Student: The target is a protein-tyrosine-phosphatase from a mollusc, possibly just one domain of it, and the binder is a 64-residue minibinder.

Target sequence: MKEESATPNSVEMTSEIGSGFDSSDEDTGDVDLSPLEISWLDLTSYGLETPLGVTSLPGCRFKDVWRSLQNDLKCLVSEEVQDVFCLCSKGELSKYRVQWLLQELSGAGLTVHHYPFPDGQPPATSQLMKILKELKTILNNQRKPIIHCYGGLGRSCVVAACFLMTLDSEMTPEKAIEKMKELRGPRAVQTVKQFNYINEFRQTMADYQLEDTERKERSLSR

Starting binder: MTLEEFDEFLKEFAEEIKDYSFEQKMEQVKDLFEGFGEELKNNPEMMERLEKLREEIIEEHLNQ

Predicted starting complex, target first:
């Protein structure tokens, strides 16, 4: 029962009374200018000099979350982020009032990799393989990437866990999940489907590689 | 934003969600209505385009 209370309502003399929960004037004077909380996965034990970042949706504005996209872009630039993997669909970006995020990221000089898949779900395996290949190339070129979804949990952590498992053939799914909890907290992996995907990842990858080899052999006929 | 830009946005959106379930597609469209809300109120042609996309998704589902 230790609930924090919102305290900004007393100093906003010109605002309509925003203490009414869920009102349209949810006291918009409270823009969150705190830095994005980027969690950095250290990859130096795998010979990669730059880390992989995991964070929440830049500039998000939804209900009680009211960030500044321009401030968050400055944060990304100041952290020397060069590549952004966005896992949010365009529908989500619209819902969270950052429908132009991909364009704004590009306008700030960042390279955008848009790989959306539904919240609470694992990625399609073919999509994941593209993500993992691009991440490896980016990190091998000493560029600094981040991955984000809505909360920097669930989807982002599934991708990051799978990436660790490709870097470390000895890493068990249990250890990968533990590392994500250390990185993003106890809610890092959010759904049964996401847990199952991480647990089955090595078998899924093996099956995918076999099918891909058979497809390529068929295409050698021109 | 111009209507041409919105048409291209919707084309990219439709391609993005083409393999989503019906329920997921409908939630995505609802999110567009919410996100573009004020702009849609002020632009009947944009509203018409988004409503048409919603109708196409429903019709496609019913014709399975």
């Amino acid at each position: 029962m230790k609930e924090e209370s919102a305290t900004p309502n007393s100093v906003e003399m010109t605002s309509e009374i925003g203490s009414g929960f869920d009102s349209s004037d949810e006291d918009t004077g409270d823009v969150d200018l705190s830095p994005l909380e980027i969690s950095w996965l250290d990859l130096t034990s795998y010979g990669l000099e730059t880390p992989l970042g995991v964070t929440s949706l830049p500039g998000c504005r939804f209900k009680d979350v009211w960030r500044s996209l321009q401030n968050d872009l400055k944060c990304l630039v100041s952290e020397e982020v060069q590549d952004v993997f966005c896992l949010c669909s365009k529908g989500e970006l619209s819902k969270y009032r950052v429908q132009w995020l991909l364009q704004e990221l590009s306008g700030a000089g960042l390279t955008v990799h848009h790989y959306p898949f539904p919240d609470g779900q694992p990625p399609a395996t073919s999509q994941l393989m593209k993500i993992l290949k691009e991440l490896k190339t980016i990190l091998n070129n000493q560029r600094k990437p981040i991955i984000h979804c809505y909360g920097g949990l669930g989807r982002s952590c599934v991708v990051a866990a799978c990436f660790l498992m490709t870097l470390d053939s000895e890493m068990t799914p249990e250890k990968a999940i533990e590392k994500m909890k250390e990185l993003r907290g106890p809610r890092a992996v959010q759904t049964v489907k996401q847990f199952n995907y991480i647990n089955e990842f090595r078998q899924t990858m093996a099956d995918y590689q076999l099918e891909d080899t058979e497809r390529k052999e068929r295409s050698l006929s021109r | 934003m111009t209507l041409e830009e919105f048409d291209e946005f919707l084309k990219e959106f439709a391609e993005e969600i083409k393999d989503y379930s019906f329920e997921q597609k409908m939630e995505q469209v609802k999110d567009l209505f919410e996100g573009f809300g004020e702009e849609l109120k002020n632009n009947p042609e944009m509203m018409e385009r988004l409503e048409k996309l919603r109708e196409e998704i429903i019709e496609e589902h019913l014709n399975q």

What is the site like?

Tutor: It includes a helical stretch of the target around Lys90 to Lys95, with nearby loops carrying Ser89, Gln99, Trp100 and Pro116 to Pro118. Every structure and binding effect here is inferred by computation rather than observed. Each step alters the working design, the best binder so far.

Student: Take tyrosine 20 to glutamate with phenylalanine 36 to methionine. The binder's Tyr20, in a loop, rests on target Pro118, and its Phe36, in helix 2, on target Gln99 and Trp100. Is this a better binder than the working design?

Tutor: No, it is predicted to be poorer, with no reliable placement on the target. Aromatic rings suit proline and tryptophan surfaces, so losing either could matter.

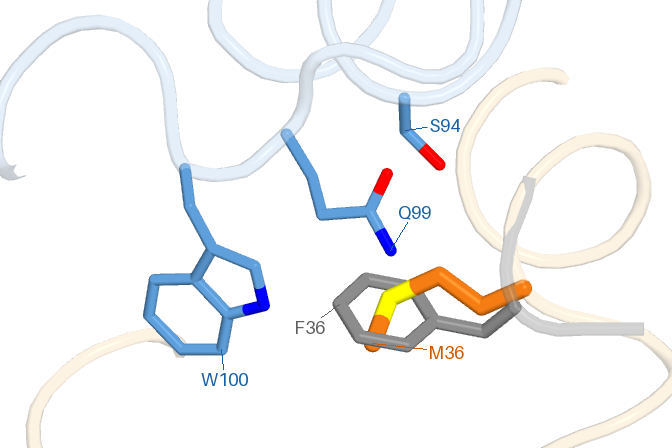
Phenylalanine 36 to methionine near target Ser94, Gln99 and Trp100, with the old side chain gray, the new one orange and target residues blue. Dashes in these pictures mark polar contacts in a single prediction; only those that persist from model to model count as bonds in the text.

Student: Is glutamate 12 to methionine with glycine 35 to tyrosine bad news for binding? Glu12, in helix 1, forms a salt bridge with target Lys90, and the backbone of Gly35, in helix 2, hydrogen-bonds to target Gln99.

Tutor: Yes, predicted binding suffers badly, and the pose becomes uncertain. Methionine cannot pair with lysine's charge, and tyrosine may crowd a close backbone approach. Either could be responsible.

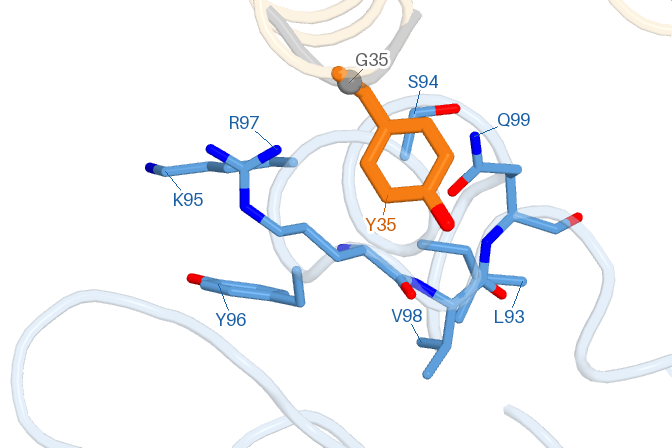
Glycine 35 to tyrosine, laid onto the earlier pose, near target Ser94, Lys95, Arg97 and Gln99.

Student: How would you classify phenylalanine 9 to histidine with leucine 32 to serine? Phe9, in helix 1, lies against target Lys90 and Trp100, while Leu32, in helix 2, only grazes target Lys90, Gly91 and Ser94.

Tutor: Strongly affinity-reducing in the prediction, with no dependable pose. Both substitutions add polarity, which may weaken the nonpolar face or the packing between the binder's helices.

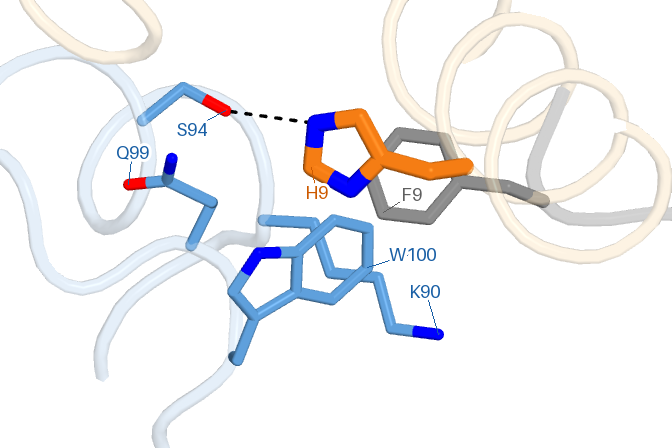
Phenylalanine 9 to histidine near target Lys90, Ser94, Gln99 and Trp100.

Student: If I introduce phenylalanine 9 to isoleucine and glutamine 28 to serine, does binding go down? Phe9 has those same partners, and Gln28, in helix 2, hydrogen-bonds to target Ser89 and the Gly91 backbone.

Tutor: Yes, it is predicted to drop sharply, and no clear pose emerges. Branched isoleucine may fill the ring's space poorly, and serine is probably too short for glutamine's hydrogen bonds.

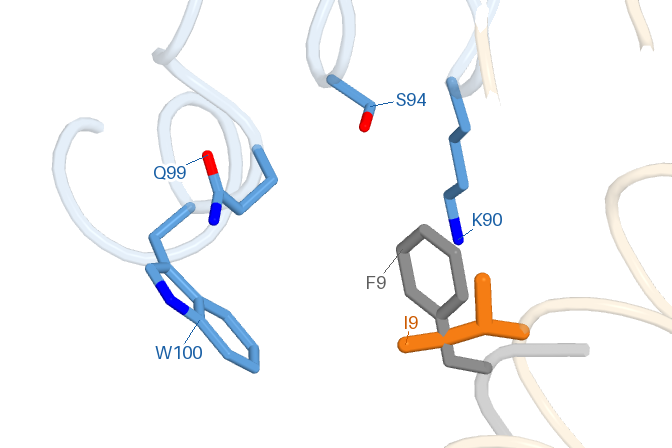
Phenylalanine 9 to isoleucine near target Lys90, Ser94, Gln99 and Trp100.

Student: Could phenylalanine 9 to methionine alone, replacing the ring against target Lys90 and Trp100, boost binding?

Tutor: No, predicted binding stays about level, so the starting design stays. Met9 keeps Lys90 but loses Trp100. Binder Glu16 gives up target Ser89 for a salt bridge with Lys90, while binder Tyr20 reaches target Phe117 and binder Asp31 gains a backbone hydrogen bond with target Ser94. A long, flexible nonpolar chain can apparently stand in for the ring.

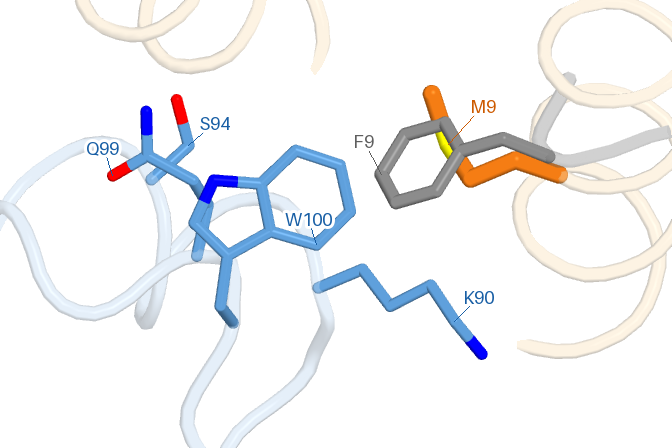
Phenylalanine 9 to methionine near target Lys90, Ser94, Gln99 and Trp100.

Student: Does glutamate 34 to serine with glycine 35 to tyrosine make a better binder? Glu34, in helix 2, brushes target Lys95 and Arg97, and Gly35 has its backbone bond to target Gln99.

Tutor: No, a far poorer one by prediction, without a trustworthy pose. Both variants with Tyr35 fare badly, suggesting little room there, although losing an acid near two basic residues could also contribute.

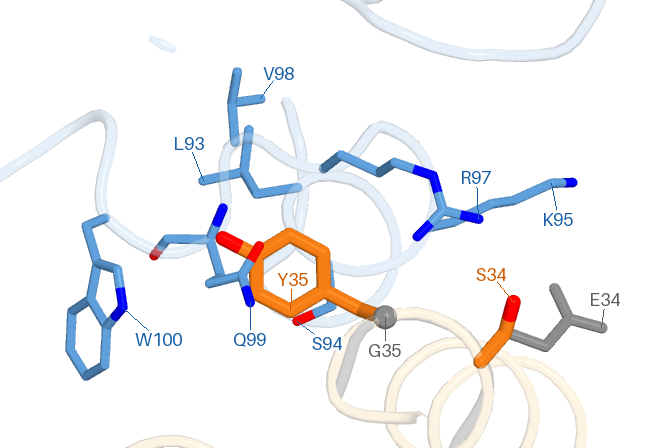
Glycine 35 to tyrosine and glutamate 34 to serine, laid onto the earlier pose, near target Ser94, Lys95, Arg97 and Gln99.

Student: Is phenylalanine 6 to tyrosine with leucine 32 to valine bad news? Phe6, in helix 1, has no lasting target contact, and Leu32 sits lightly against target Lys90, Gly91 and Ser94.

Tutor: No, good news: predicted binding rises, and both substitutions enter the working design. Tyr6 still has no steady partner, Val32 just skims Gly91 and Ser94, and binder Glu12 now also leans on Lys90. Smaller but still nonpolar, valine might let the helices settle closer, but the contacts explain little and neither substitution can take the credit.

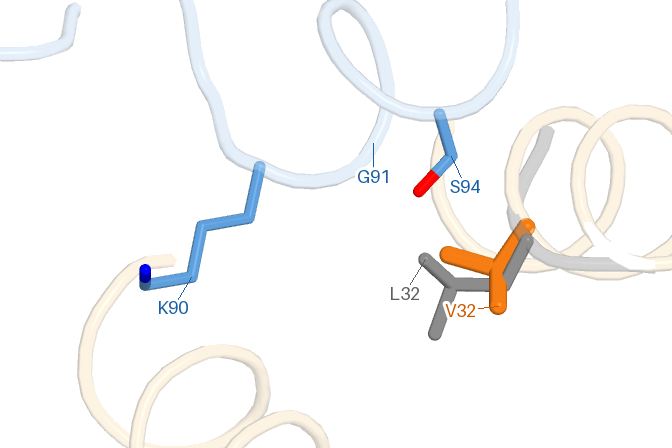
Leucine 32 to valine near target Lys90, Gly91 and Ser94.

Student: How would you classify glutamate 16 to aspartate? Glu16, in helix 1, touches target Ser89, Lys90 and Pro116 and hydrogen-bonds to the Lys90 backbone.

Tutor: Strongly affinity-enhancing in the prediction, so Asp16 is carried forward. It keeps all those contacts. Binder Phe9 adds target Gln99, Tyr20 adds target Phe117, and Asp31 gains a backbone hydrogen bond with target Ser94, though Gln28 loses its bond to target Gly91. One carbon shorter, the acid probably makes the same hydrogen bond while letting the binder sit more snugly.

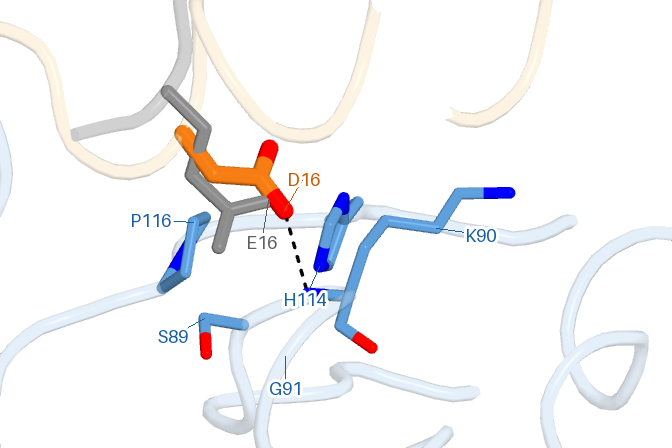
Glutamate 16 to aspartate near target Ser89, Lys90, His114 and Pro116.

Student: With glutamate 8 to glutamine and aspartate 31 to tryptophan, does binding go down? Glu8, in helix 1, has no regular target contact. Asp31, in helix 2, touches target Gly91 and Lys95 and has that backbone bond with Ser94.

Tutor: No, it is predicted to go up, and both join the working design. Gln8 stays clear of the target, while Trp31 keeps aspartate's contacts and adds target Glu92. Binder Asp16 stops packing against Lys90, and Val32 loses a backbone bond with Ser94. The broad ring plausibly covers the surface left open by Gly91, though Gln8 may contribute too.

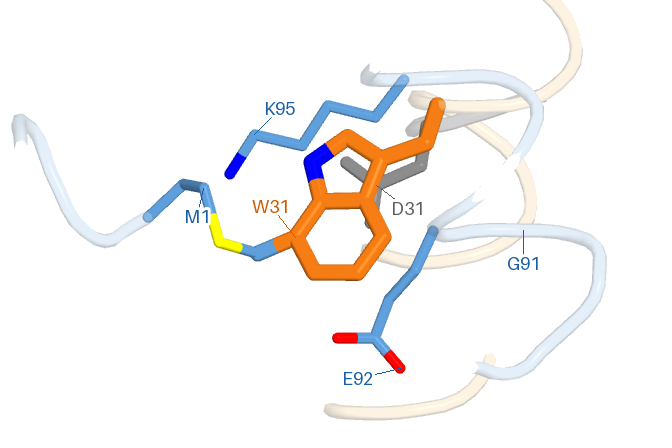
Aspartate 31 to tryptophan near target Gly91, Glu92 and Lys95.

Student: Could glutamate 5 to glutamine with phenylalanine 13 to leucine boost binding? Both are in helix 1, where Glu5 grazes target Trp100 and Phe13 presses on target Lys90 and Gly91.

Tutor: No, predicted binding stays about level, and neither is kept. Gln5 still grazes Trp100, and Leu13 retains only Lys90. Binder Gln28 regains its bond to Gly91, while Asp16 loses target Ser89 and its bond to the Lys90 backbone. These shifts may roughly cancel.

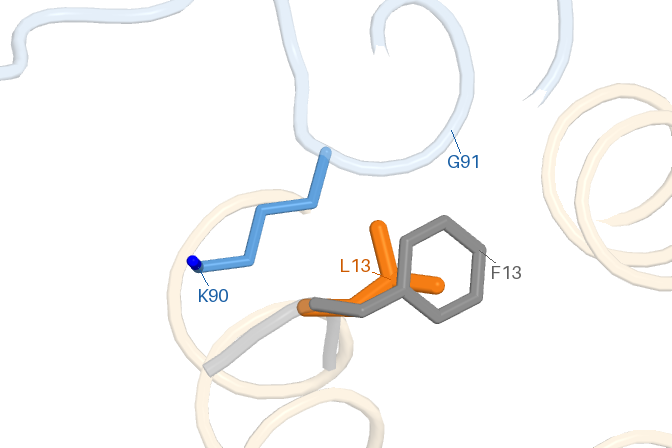
Phenylalanine 13 to leucine near target Lys90 and Gly91, with the old binder laid onto the new pose.

Student: Is methionine 1 to proline with phenylalanine 13 to leucine a better binder? The binder's terminal Met1 lies on target Trp100, and Phe13 on Lys90 and Gly91.

Tutor: No, they are predicted to be on par, so the working design stands. Pro1 still meets Trp100, Leu13 touches only Lys90, and Gln28 and Asp16 shift as in the previous step. That repetition suggests leucine causes the rearrangement and is nonpolar enough to serve here.

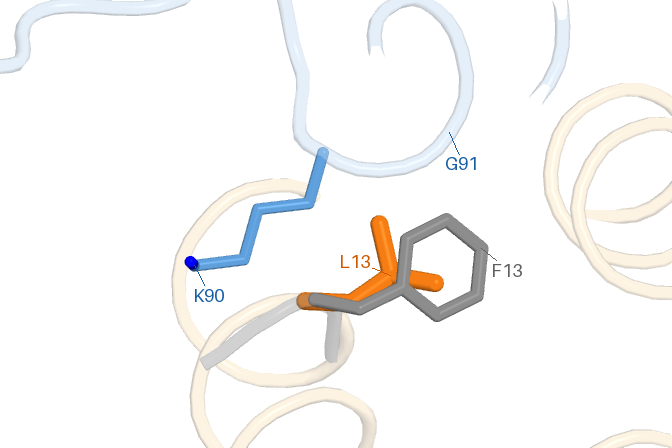
Phenylalanine 13 to leucine beside target Lys90 and Gly91, with the old binder laid onto this variant's pose.

Student: Is aspartate 16 to asparagine with glutamine 24 to tyrosine bad news? Asp16 touches target Ser89 and Pro116 and bonds to the Lys90 backbone. Gln24, in helix 2, rests on target Pro118.

Tutor: Yes, predicted binding suffers greatly, and the pose shifts. Asn16 keeps only Pro116, and Tyr24 stays on Pro118. Binder Tyr20 loses target Phe117, and Trp31 its bond with target Ser94. The neutral amide may anchor less well than the acid, or the bulky tyrosine may displace the binder.

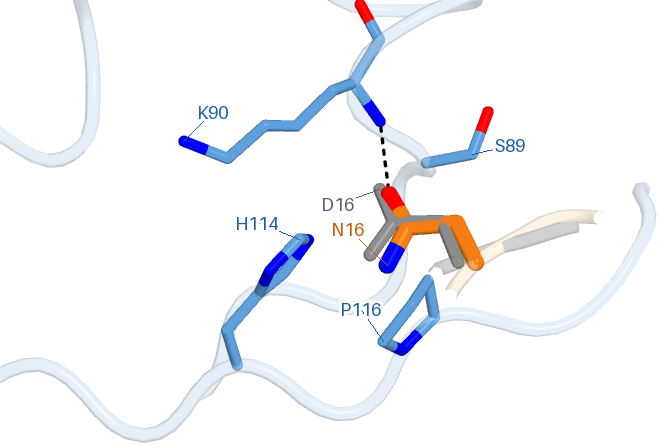
Aspartate 16 to asparagine near target Ser89, Lys90, His114 and Pro116.

Student: How would you classify phenylalanine 9 to glutamine? Phe9 now contacts target Lys90, Gln99 and Trp100.

Tutor: Strongly affinity-reducing by prediction, with no convincing pose. Glutamine is about the size of methionine, which was tolerated earlier, so polarity is the likely problem beside tryptophan's ring and lysine's hydrocarbon stem.

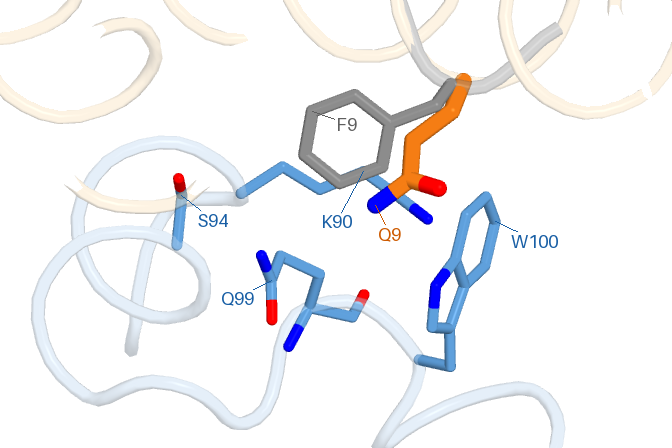
Phenylalanine 9 to glutamine, laid onto the earlier pose, near target Lys90, Ser94, Gln99 and Trp100.

Student: If I change aspartate 16 to glutamate, at the contact with target Ser89, Pro116 and the Lys90 backbone, does binding go down?

Tutor: Yes, it is predicted to drop steeply. The binder shifts, and Glu16 hydrogen-bonds to target Gln99 instead. Binder Phe13, Tyr20 and Gln24 lose target Gly91, Phe117 and Pro118, respectively. The charge is unchanged, so length seems to matter, in agreement with the earlier opposite substitution.

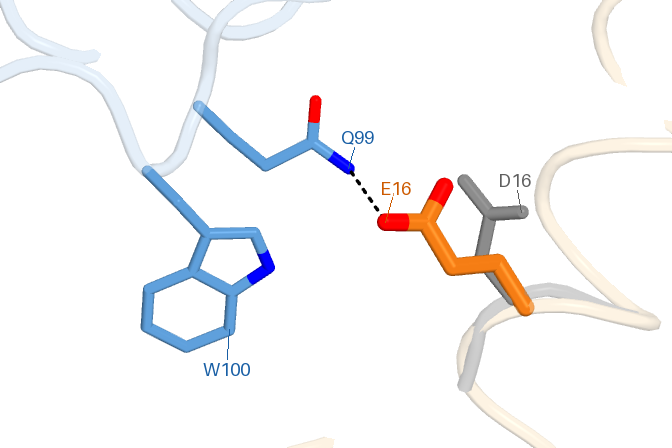
Aspartate 16 to glutamate near target Gln99 and Trp100, with the old binder laid onto the new pose.

Student: Could glutamate 5 to aspartate boost binding? Glu5 makes only glancing contact with target Trp100.

Tutor: No, predicted binding stays about level, and Glu5 remains. Asp5 touches Trp100 just as lightly, so length probably matters little at this edge.

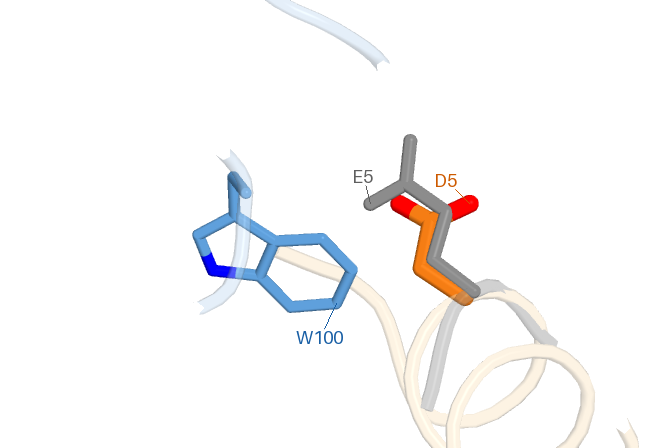
Glutamate 5 to aspartate near target Trp100.

Student: Does tyrosine 20 to proline make a better binder? Tyr20 lies against target Phe117 and Pro118.

Tutor: No, it is predicted to be much poorer. The binder adopts a different pose, with Pro20 against target Trp100. Proline removes the aromatic contact and restricts the loop's backbone, and either may undo the original fit.

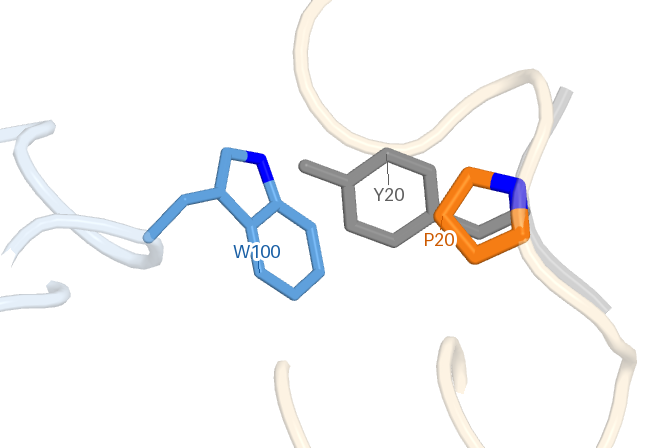
Tyrosine 20 to proline near target Trp100, with the old binder laid onto the new pose.

Student: Is aspartate 16 to histidine with glutamate 27 to aspartate bad news? Asp16 meets target Ser89, Pro116 and the Lys90 backbone, while Glu27, in helix 2, has no steady target partner.

Tutor: Yes, predicted binding suffers heavily, leaving no reliable pose. A larger, mostly neutral ring probably fits poorly in aspartate's place, though Asp27 could also disturb its helix.

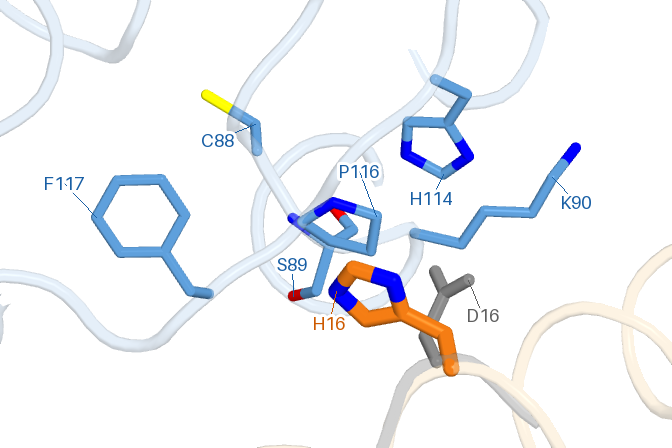
Aspartate 16 to histidine, laid onto the earlier pose, near target Ser89, Lys90, His114 and Pro116.

Student: Which design is best overall?

Tutor: The one carrying Tyr6, Gln8, Asp16, Trp31 and Val32. It is predicted to bind far better than the start, with a confidently modelled interface.

Final binder: MTLEEYDQFLKEFAEDIKDYSFEQKMEQVKWVFEGFGEELKNNPEMMERLEKLREEIIEEHLNQ

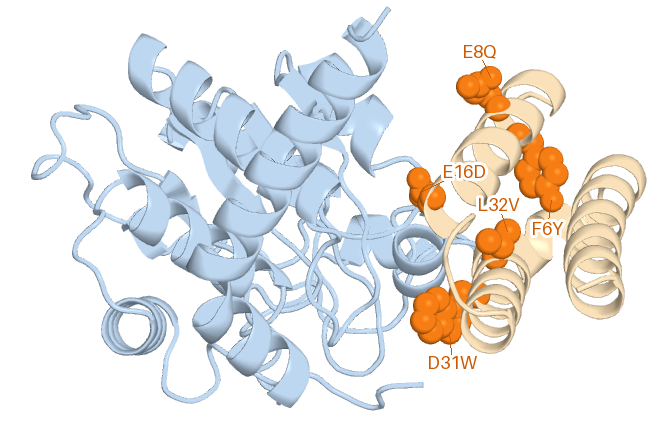
The final complex, with the target pale blue, the binder pale orange and side chains that differ from the start as orange spheres.

Student: What does this target want from a binder?

Tutor: The predictions favor a short acid at binder position 16, against target Ser89, Pro116 and the Lys90 backbone. They favor a large nonpolar residue at 9, phenylalanine or methionine, by target Lys90 and Trp100, and tyrosine at 20, on target Phe117 and Pro118. Position 13 accepts phenylalanine or leucine, and positions 1 and 5 seem forgiving.

Paired substitutions give weaker support for tryptophan at 31 over target Gly91, Glu92 and Lys95, and valine at 32. The same caution applies to keeping binder Glu12 for target Lys90, Gln28 for Ser89, Gly35 for Gln99 and Phe36 for Trp100. The predictions argue against polarity at 9, a longer acid at 16 and proline at 20, and probably against losing the charge at 16 or adding bulk at 35.